# Side-chain variants of an antibody Fv modelled against a BrnT family toxin

An exposed phenylalanine on a β-strand marked the site on the target, a bacterial toxin of the BrnT family. Around it lay other nonpolar side chains, a proline-containing loop and charged helical residues. Nothing was tested at the bench: all structures and effects on binding were computed predictions.

Target sequence: MADFQNDEGHLEFTWDPNKATSNESKHGVSFEEASTVFRDPLARIFDNEIHSIEEPREIIIGHSTRNRLLLVCFTERGNKPHIFSARPATRRERQDYERHTWL

Starting Fv: VH: QVQLVQSGAEVKKPGSSVKVSCKASGYTSVDVIFSWVRQAPGQGLEYLGYIYPDENYANYNDKFKGRVTITADKSTSTAYMELSSLRSEDTAVYYCARSNFLSLEGPLEVWGQGTMVTVSS VL: DVVMTQSPLSLPVTLGQPASISCRSSQSLLALFGENMLYWFQQRPGQSPRRLIYKASNRASGVPDRFSGSGSGTDFTLKISRVEAEDVGVYYCMQDVRIQDTFGQGTKLEIK

Modelled complex:
Amino acid sequence: MADFQNDEGHLEFTWDPNKATSNESKHGVSFEEASTVFRDPLARIFDNEIHSIEEPREIIIGHSTRNRLLLVCFTERGNKPHIFSARPATRRERQDYERHTWL
Amino acid sequence: QVQLVQSGAEVKKPGSSVKVSCKASGYTSVDVIFSWVRQAPGQGLEYLGYIYPDENYANYNDKFKGRVTITADKSTSTAYMELSSLRSEDTAVYYCARSNFLSLEGPLEVWGQGTMVTVSS
Amino acid sequence: DVVMTQSPLSLPVTLGQPASISCRSSQSLLALFGENMLYWFQQRPGQSPRRLIYKASNRASGVPDRFSGSGSGTDFTLKISRVEAEDVGVYYCMQDVRIQDTFGQGTKLEIK
């Protein structure tokens, strides 16, 4: 089972620097900010297994430390989240998240 | 390998408070979520709330908001649940449970042995 | 509040026969990306609860393969393919889609 905390309880992340640059240009979200979603105690993680037979892909939805609701696509590599992409939630995704978090 | 050991049974009078402890025994180096669930005699399970100790962040079942306080001492790997203004309806076994923070399997993975709290005059 | 309703509340079963427990929620438990945030717990007599099934259909570690979960949205089922003596106890469904987790009333499984 995937656990992302090291032996000291700290979260560490990896990503491709070129993907990080293009993601920030395209979506206005740095992977540094995206990583802060993993600190949100109310964040929710979902499996996204449809398109990868080699590595499971997962999505975390939660608020960054800049108080933006983000979707972050990642997989586990060596007990660390490896971030592939990140973007702000759409209006529909926010509505669905709010229904699951409040009422 | 982690075990949760709770404090012993308590008998309390109506109007008083009770504080139950839950200590994680065995080695754990990862951030955790401690949750509290109760069970009245012959009844089902009722969720009280949780704490994420690293951020001292707690969230409570609205039914008990204002009467329940959940705290933790990270240095001793111990969580606490305090219930105030006790009534006879609060007589129950109080369970703690834990899961790793950001667990893909979700909450309530490991359970303590339970603590019987009896409220009577 | 999301209300979780189990049926039956009492389930006498002959050893070696199948058992089926239903759980219905007042709101959909289907999360954003197709996962159902529904969990099953077993409480044997005199013991603490134990998690059996997470996210509707996944067996927790150490749970025998005779246990299976299914369902989506608001209707869920726990099945035991062949009941054994050690399966006696109370079974609870629980939702975790709203952070404010709620349990069903429980289903008491007995050997008749």

Binder residues are marked HC (heavy chain) or LC (light chain) and numbered sequentially along each chain; unprefixed residues belong to the target. At the start, LC A31, LC F33 and LC E35 in CDR-L1 surrounded the phenylalanine, F46. CDR-H2 lay against P41 and L42, CDR-H3 reached F38 and I45, and LC D96 formed a salt bridge with R44. Each candidate was built on and compared with the incumbent, the best design up to that point.

(1) HC L104→Y with LC R98→F was strongly disfavored by the calculation. In the incumbent, the HC leucine lay against A2, I45 and E58, while the LC arginine only grazed R44. The candidate could not be placed reliably on the target, so neither aromatic ring could be singled out as the cause.

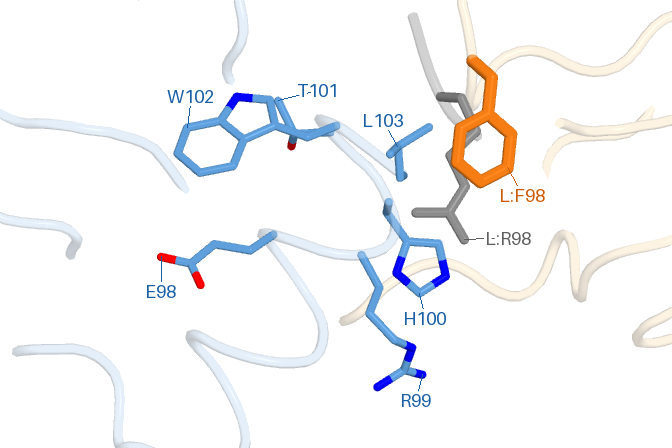
LC R98→F overlaid on the earlier pose near R99, H100 and W102, with the old side chain gray, the new one orange and target residues blue. In every panel, a dashed line is a polar contact in that particular model; the text follows the consensus of the predictions, so the two can differ.

(2) HC D31→F raised computed binding sharply and was carried forward. The CDR-H1 aspartate had touched Q5 and made a backbone hydrogen bond to it; the phenylalanine instead met L11, plausibly burying nonpolar surface. The binder also shifted, giving HC E55 a salt bridge with R39 and relieving the close approach of like charges between LC E35 and D47.

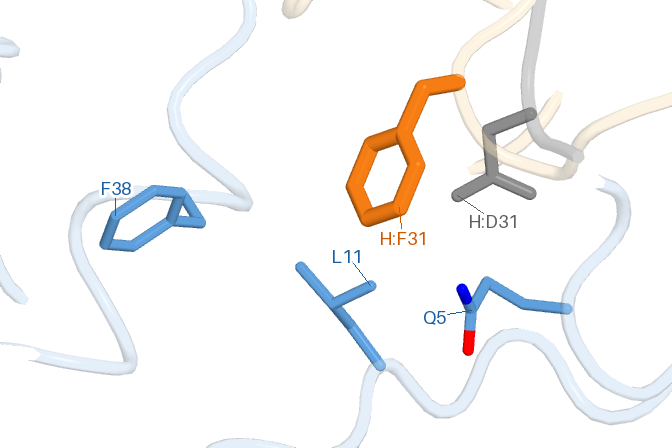
HC D31→F with Q5, L11 and F38, the old binder overlaid on the new pose.

(3) HC E55→V with LC F33→R was expected to reduce affinity. Valine still touched R39 but could not keep the salt bridge. The LC phenylalanine had contacted F46, I59 and L71, whereas arginine, in a shifted pose, retained only F46. Either the lost charge pair or the poorer nonpolar packing could have been responsible.

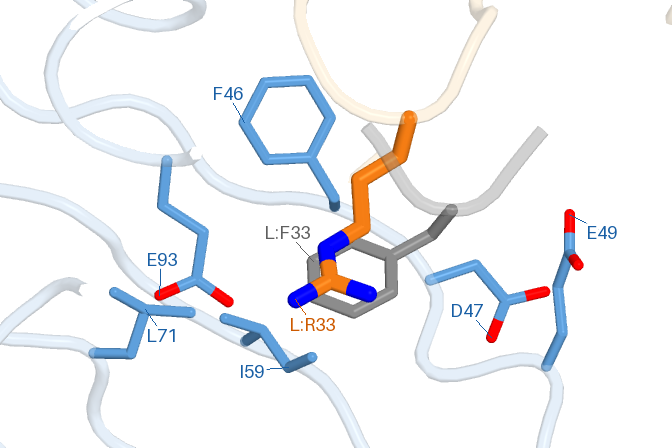
LC F33→R beside F46, I59, L71 and E93.

(4) With HC V30→N, computed binding went down. The valine had rested on G9; asparagine hydrogen-bonded to the H10 backbone and touched L11. The binder moved, drawing HC F31 onto F38 and P81 but separating LC S28 and LC V97 from R99. The local gains may not have repaid those distant losses.

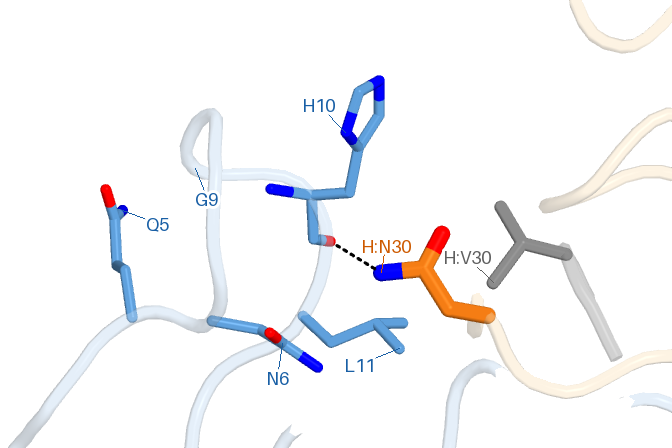
HC V30→N near G9, H10 and L11.

(5) LC F33→K was expected to reduce affinity greatly. The ring had occupied the hydrophobic patch formed by F46, I59 and L71, and no dependable complex emerged with lysine. Together with the arginine in candidate 3, this suggested that a flexible, positively charged side chain suited the patch poorly.

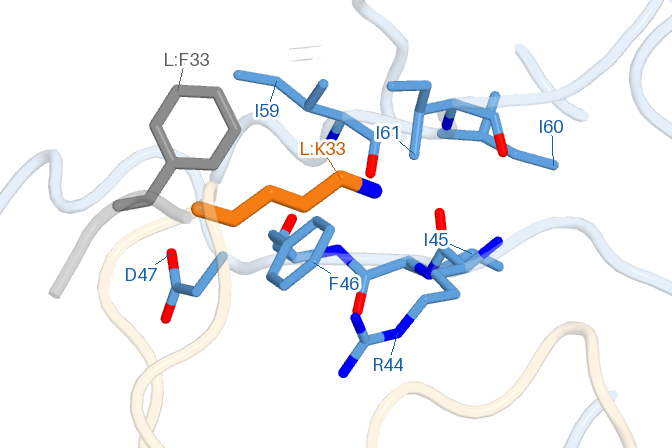
LC F33→K overlaid on the earlier pose beside F46, I59 and I61.

(6) The calculation strongly disfavored HC F101→Y. This CDR-H3 phenylalanine had sat against P41 and A43, and adding a hydroxyl left the binding geometry uncertain. The ring tip may have lacked room or a partner for a polar group, although there were no trustworthy new contacts to confirm this.

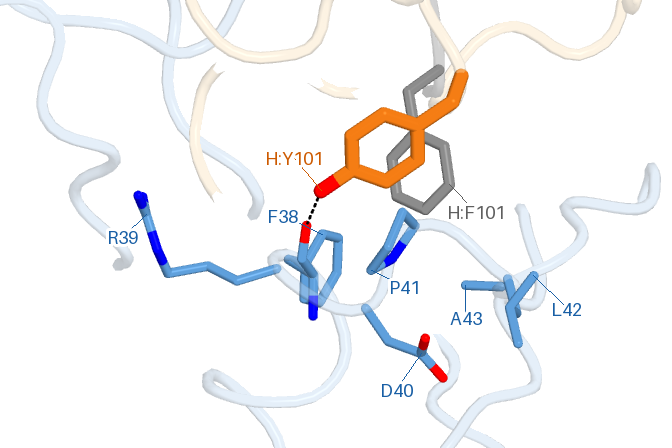
HC F101→Y alongside F38, P41 and A43.

(7) Computed binding fell steeply when HC V30→N was combined with LC L32→Y. Asparagine again exchanged G9 for H10 and L11. The leucine had touched F46, E93 and D96; tyrosine contacted F46, I61, D96 and Y97 and hydrogen-bonded to the backbones of E93 and Y97. The pose shifted, returning LC E35 to the like-charged D47. Since the loss exceeded that of candidate 4, the tyrosine probably added a cost of its own.

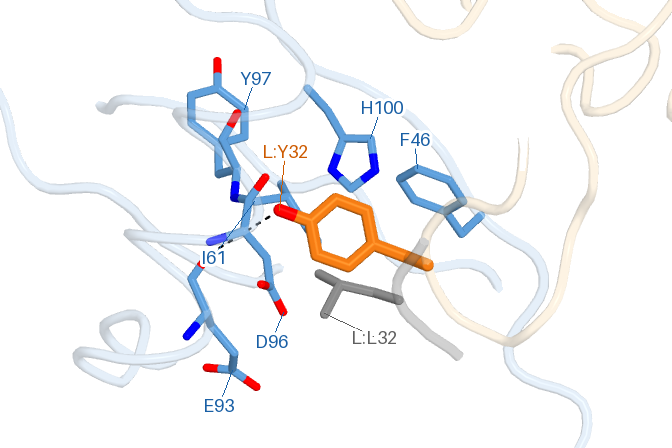
LC L32→Y among F46, I61, E93, D96 and Y97.

(8) HC D54→L with HC Y57→F was expected to enhance affinity, and both mutations entered the incumbent. The aspartate had scarcely reached G9, whereas leucine settled against L11. Phenylalanine preserved the tyrosine's contacts with P41 and L42, and HC F31 gained P81. A less polar CDR-H2 appeared to suit this surface, though the contributions were not separated.

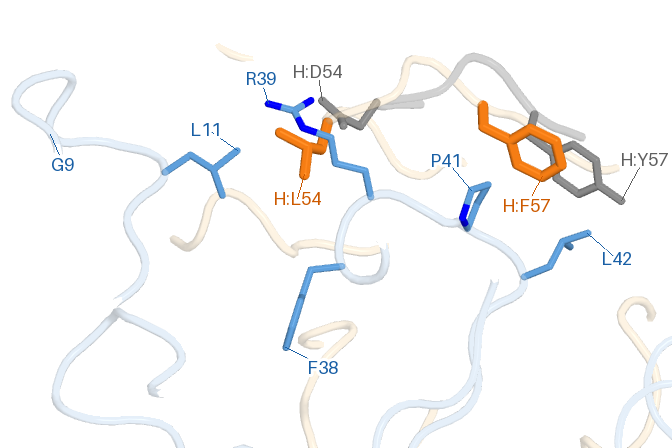
HC D54→L and HC Y57→F with G9, L11, P41 and L42.

(9) HC L102→M with LC M37→Q lowered computed binding. The new HC methionine kept the leucine's contacts with F38 and E76 but traded F74 for I45 and P81. The LC methionine had lain on F46, while glutamine only brushed F46 and R44. Looser coverage of either aromatic target residue could have accounted for the decline.

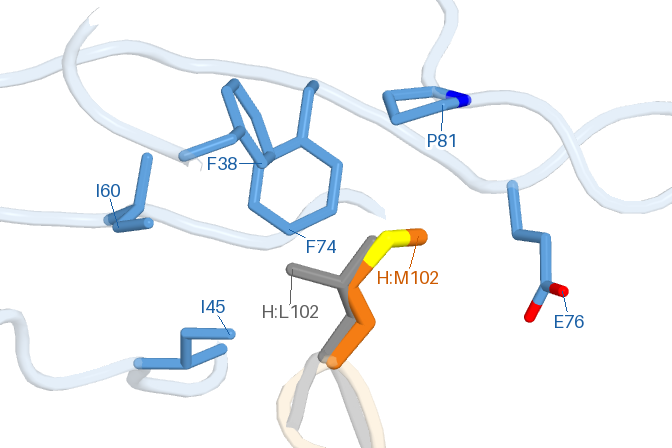
HC L102→M among F38, I45, F74, E76 and P81.

(10) HC N100→R left computed binding essentially unchanged and was not retained. The asparagine had made only marginal contact with E76, and arginine found no stable partner despite carrying the opposite charge to that glutamate. In the shifted pose, new LC hydrogen bonds around R99 and H100 may have offset lost HC packing at P81 and A43.

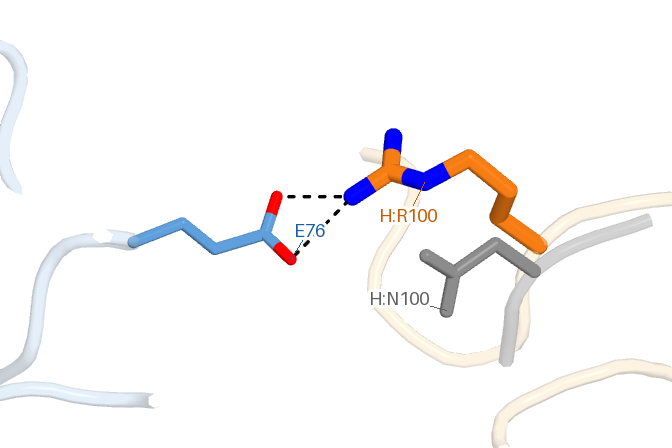
HC N100→R shown with E76.

(11) HC F101→L with LC L32→H was heavily disfavored by the calculation. Where the HC phenylalanine had pressed against P41 and A43, leucine merely skimmed these and neighboring residues. Histidine kept the LC leucine's contacts with F46, I61 and E93, but exchanged D96 for Y97, including a hydrogen bond to its backbone. Loss of the HC ring was a plausible cause, but was not isolated.

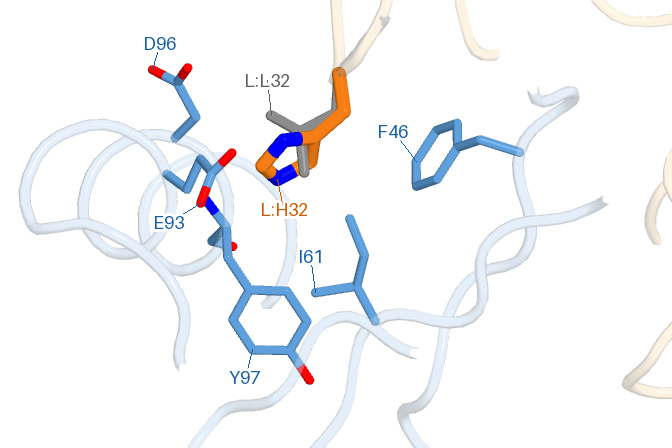
LC L32→H near F46, I61, E93, D96 and Y97.

(12) Computed binding went up with HC L104→S and LC R98→Q, and this candidate became the incumbent. Serine retained the leucine's contacts with F46 and D47 and touched I45 in place of E58. The arginine had leaned on W102, whereas glutamine only grazed R99 and H100. Nearby, LC S28 gained a backbone hydrogen bond to R99, as did LC V97 and LC I99 to H100, while other such bonds were lost. The smaller side chains may together have let the loops sit better.

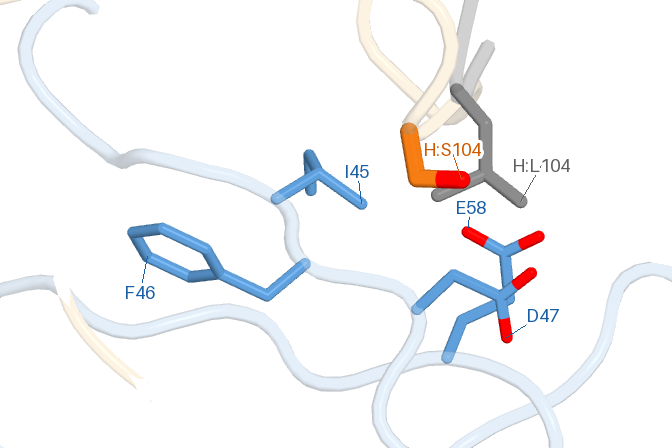
HC L104→S beside I45, F46, D47 and E58.

(13) LC L32→G was expected to leave affinity about the same, and the leucine stayed. Its packing against F46, E93 and D96 dwindled to a glancing contact with F46. The binder repositioned, with HC F31 reaching F13 and HC N100 hydrogen-bonding to E76. Either the leucine contributed little or the rearrangement compensated for its removal.

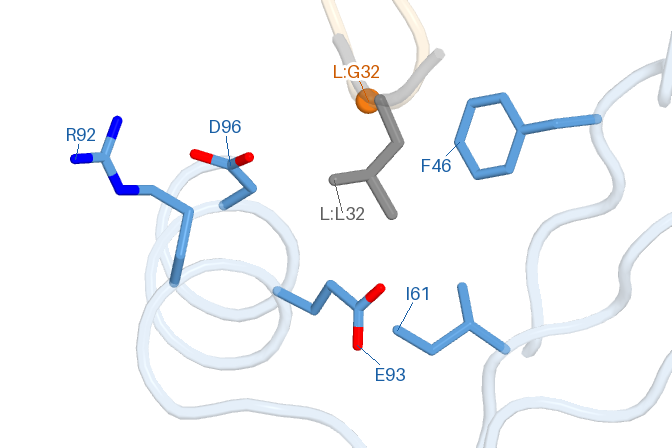
LC L32→G with F46, E93 and D96.

(14) The calculation favored HC E55→T, which was carried forward. Both side chains lay against R39, and the glutamate's earlier salt bridge was already absent from the incumbent. With threonine, HC Y52 also reached R39, while HC F101 left P41 and A43. Removing an unpaired charge may have made this edge easier to bury.

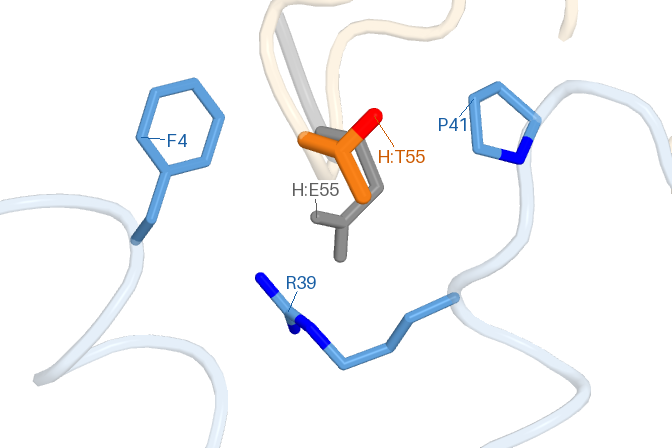
HC E55→T near F4, R39 and P41.

(15) On its own, LC L32→Y was expected to reduce affinity. Tyrosine preserved the leucine's contacts with F46, E93 and D96, added I61 and hydrogen-bonded to E93; elsewhere, LC I99 packed against L103 instead of H100. These contacts did not explain the decline, although its direction agreed with candidate 7.

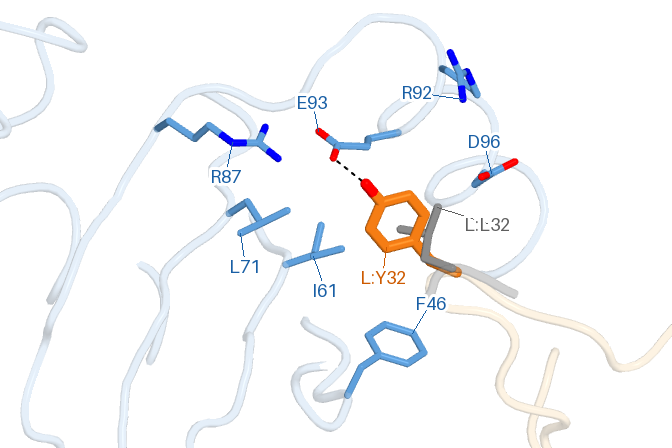
LC L32→Y beside F46, I61, E93 and D96.

(16) Computed binding held level with HC T55→L, so threonine remained. Leucine kept the R39 contact and extended to P41, but HC Y50 and HC Y52 lost their hydrogen bonds to the backbones of P41 and F38, respectively. The added packing and the lost polar contacts may have cancelled out.

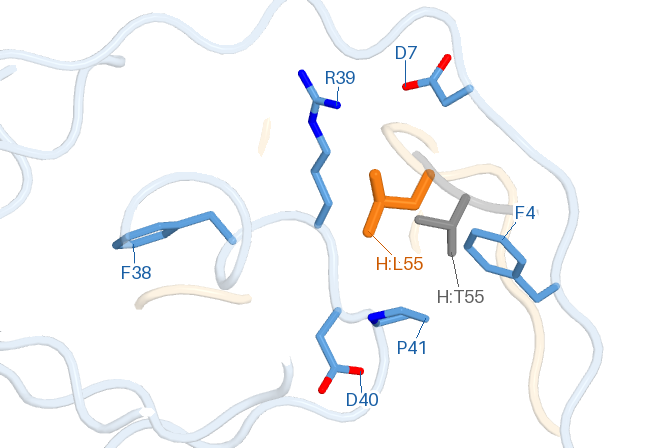
HC T55→L alongside F38, R39 and P41.

(17) HC P53→L with HC T55→W was disfavored by the calculation. Neither proline nor leucine at HC 53 engaged the target consistently. Tryptophan lay on R39, as threonine had, and hydrogen-bonded to its backbone, but HC Y52 lost contact with that arginine. Crowding by the indole and loss of the proline's restraint on CDR-H2 were both possible causes.

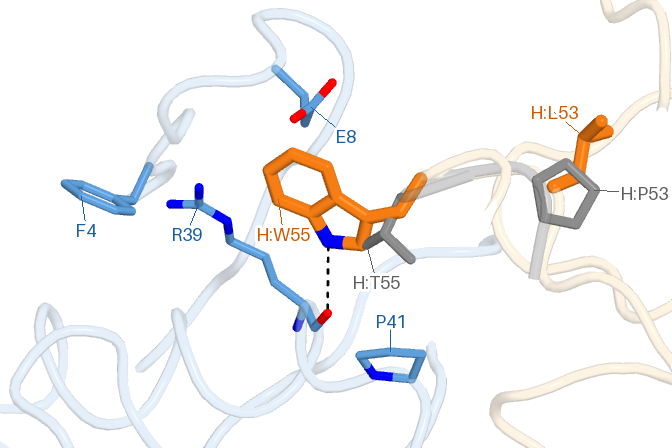
HC T55→W and HC P53→L with F4, E8, R39 and P41.

(18) LC F33→Y made no appreciable difference to computed binding and was not adopted. Tyrosine preserved the ring's contacts with F46 and I59 and added a hydrogen bond to E93. The aromatic packing seemed to matter most, with the new bond perhaps only repaying the cost of removing water from the hydroxyl.

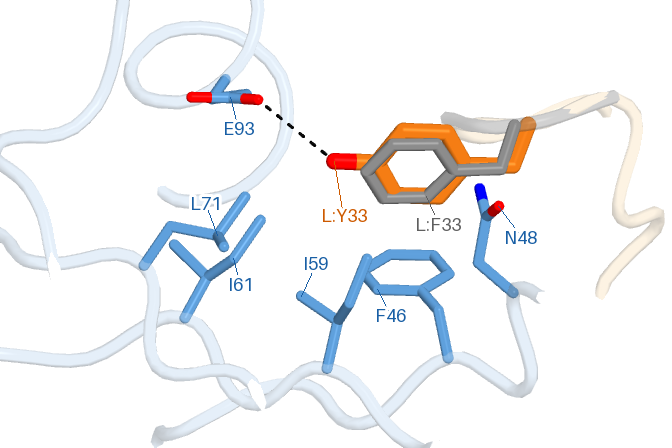
LC F33→Y among F46, I59, L71 and E93.

The best design overall was candidate 14, which carried HC D31→F, HC D54→L, HC E55→T, HC Y57→F, HC L104→S and LC R98→Q. Its computed binding was far above that of the start, and its interface was predicted with confidence.

Final Fv: VH: QVQLVQSGAEVKKPGSSVKVSCKASGYTSVFVIFSWVRQAPGQGLEYLGYIYPLTNFANYNDKFKGRVTITADKSTSTAYMELSSLRSEDTAVYYCARSNFLSSEGPLEVWGQGTMVTVSS VL: DVVMTQSPLSLPVTLGQPASISCRSSQSLLALFGENMLYWFQQRPGQSPRRLIYKASNRASGVPDRFSGSGSGTDFTLKISRVEAEDVGVYYCMQDVQIQDTFGQGTKLEIK

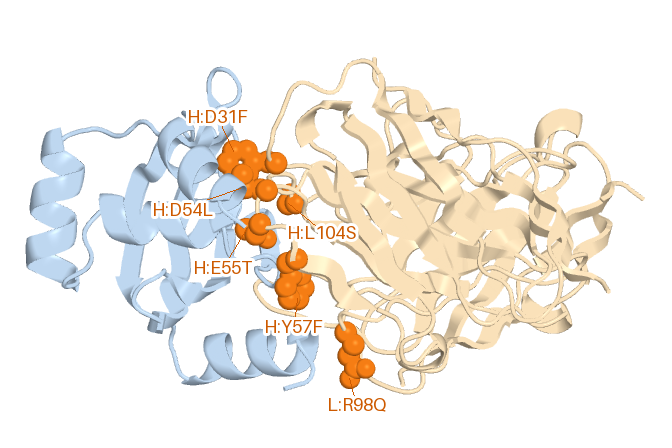
The final complex, with the target pale blue, the binder pale orange and side chains that differ from the start as orange spheres.

Overall, the predictions favored nonpolar coverage of the surfaces around F46 and F38. On the F46 side, this meant an aromatic ring at LC 33, either phenylalanine or tyrosine, also reaching I59. On the F38 side, it meant phenylalanines at HC 31 and HC 101, the former giving the only large single-step gain. The best design also placed HC L102 against F74, HC L54 against L11 and HC F57 over P41 and L42, with a small serine at HC 104, although these positions were varied only in pairs. Beside R39, an uncharged threonine or leucine suited HC 55. Hydrogen bonds involving backbone atoms tied CDR-H2 to F38 and P41, and the LC loops to R44, I45, D47, R99 and H100.

The predictions argued against aspartate at HC 31, a positive charge at LC 33, asparagine at HC 30, and tyrosine at HC 101 or LC 32. They generally favored a well-fitting nonpolar contact over an additional side-chain hydrogen bond.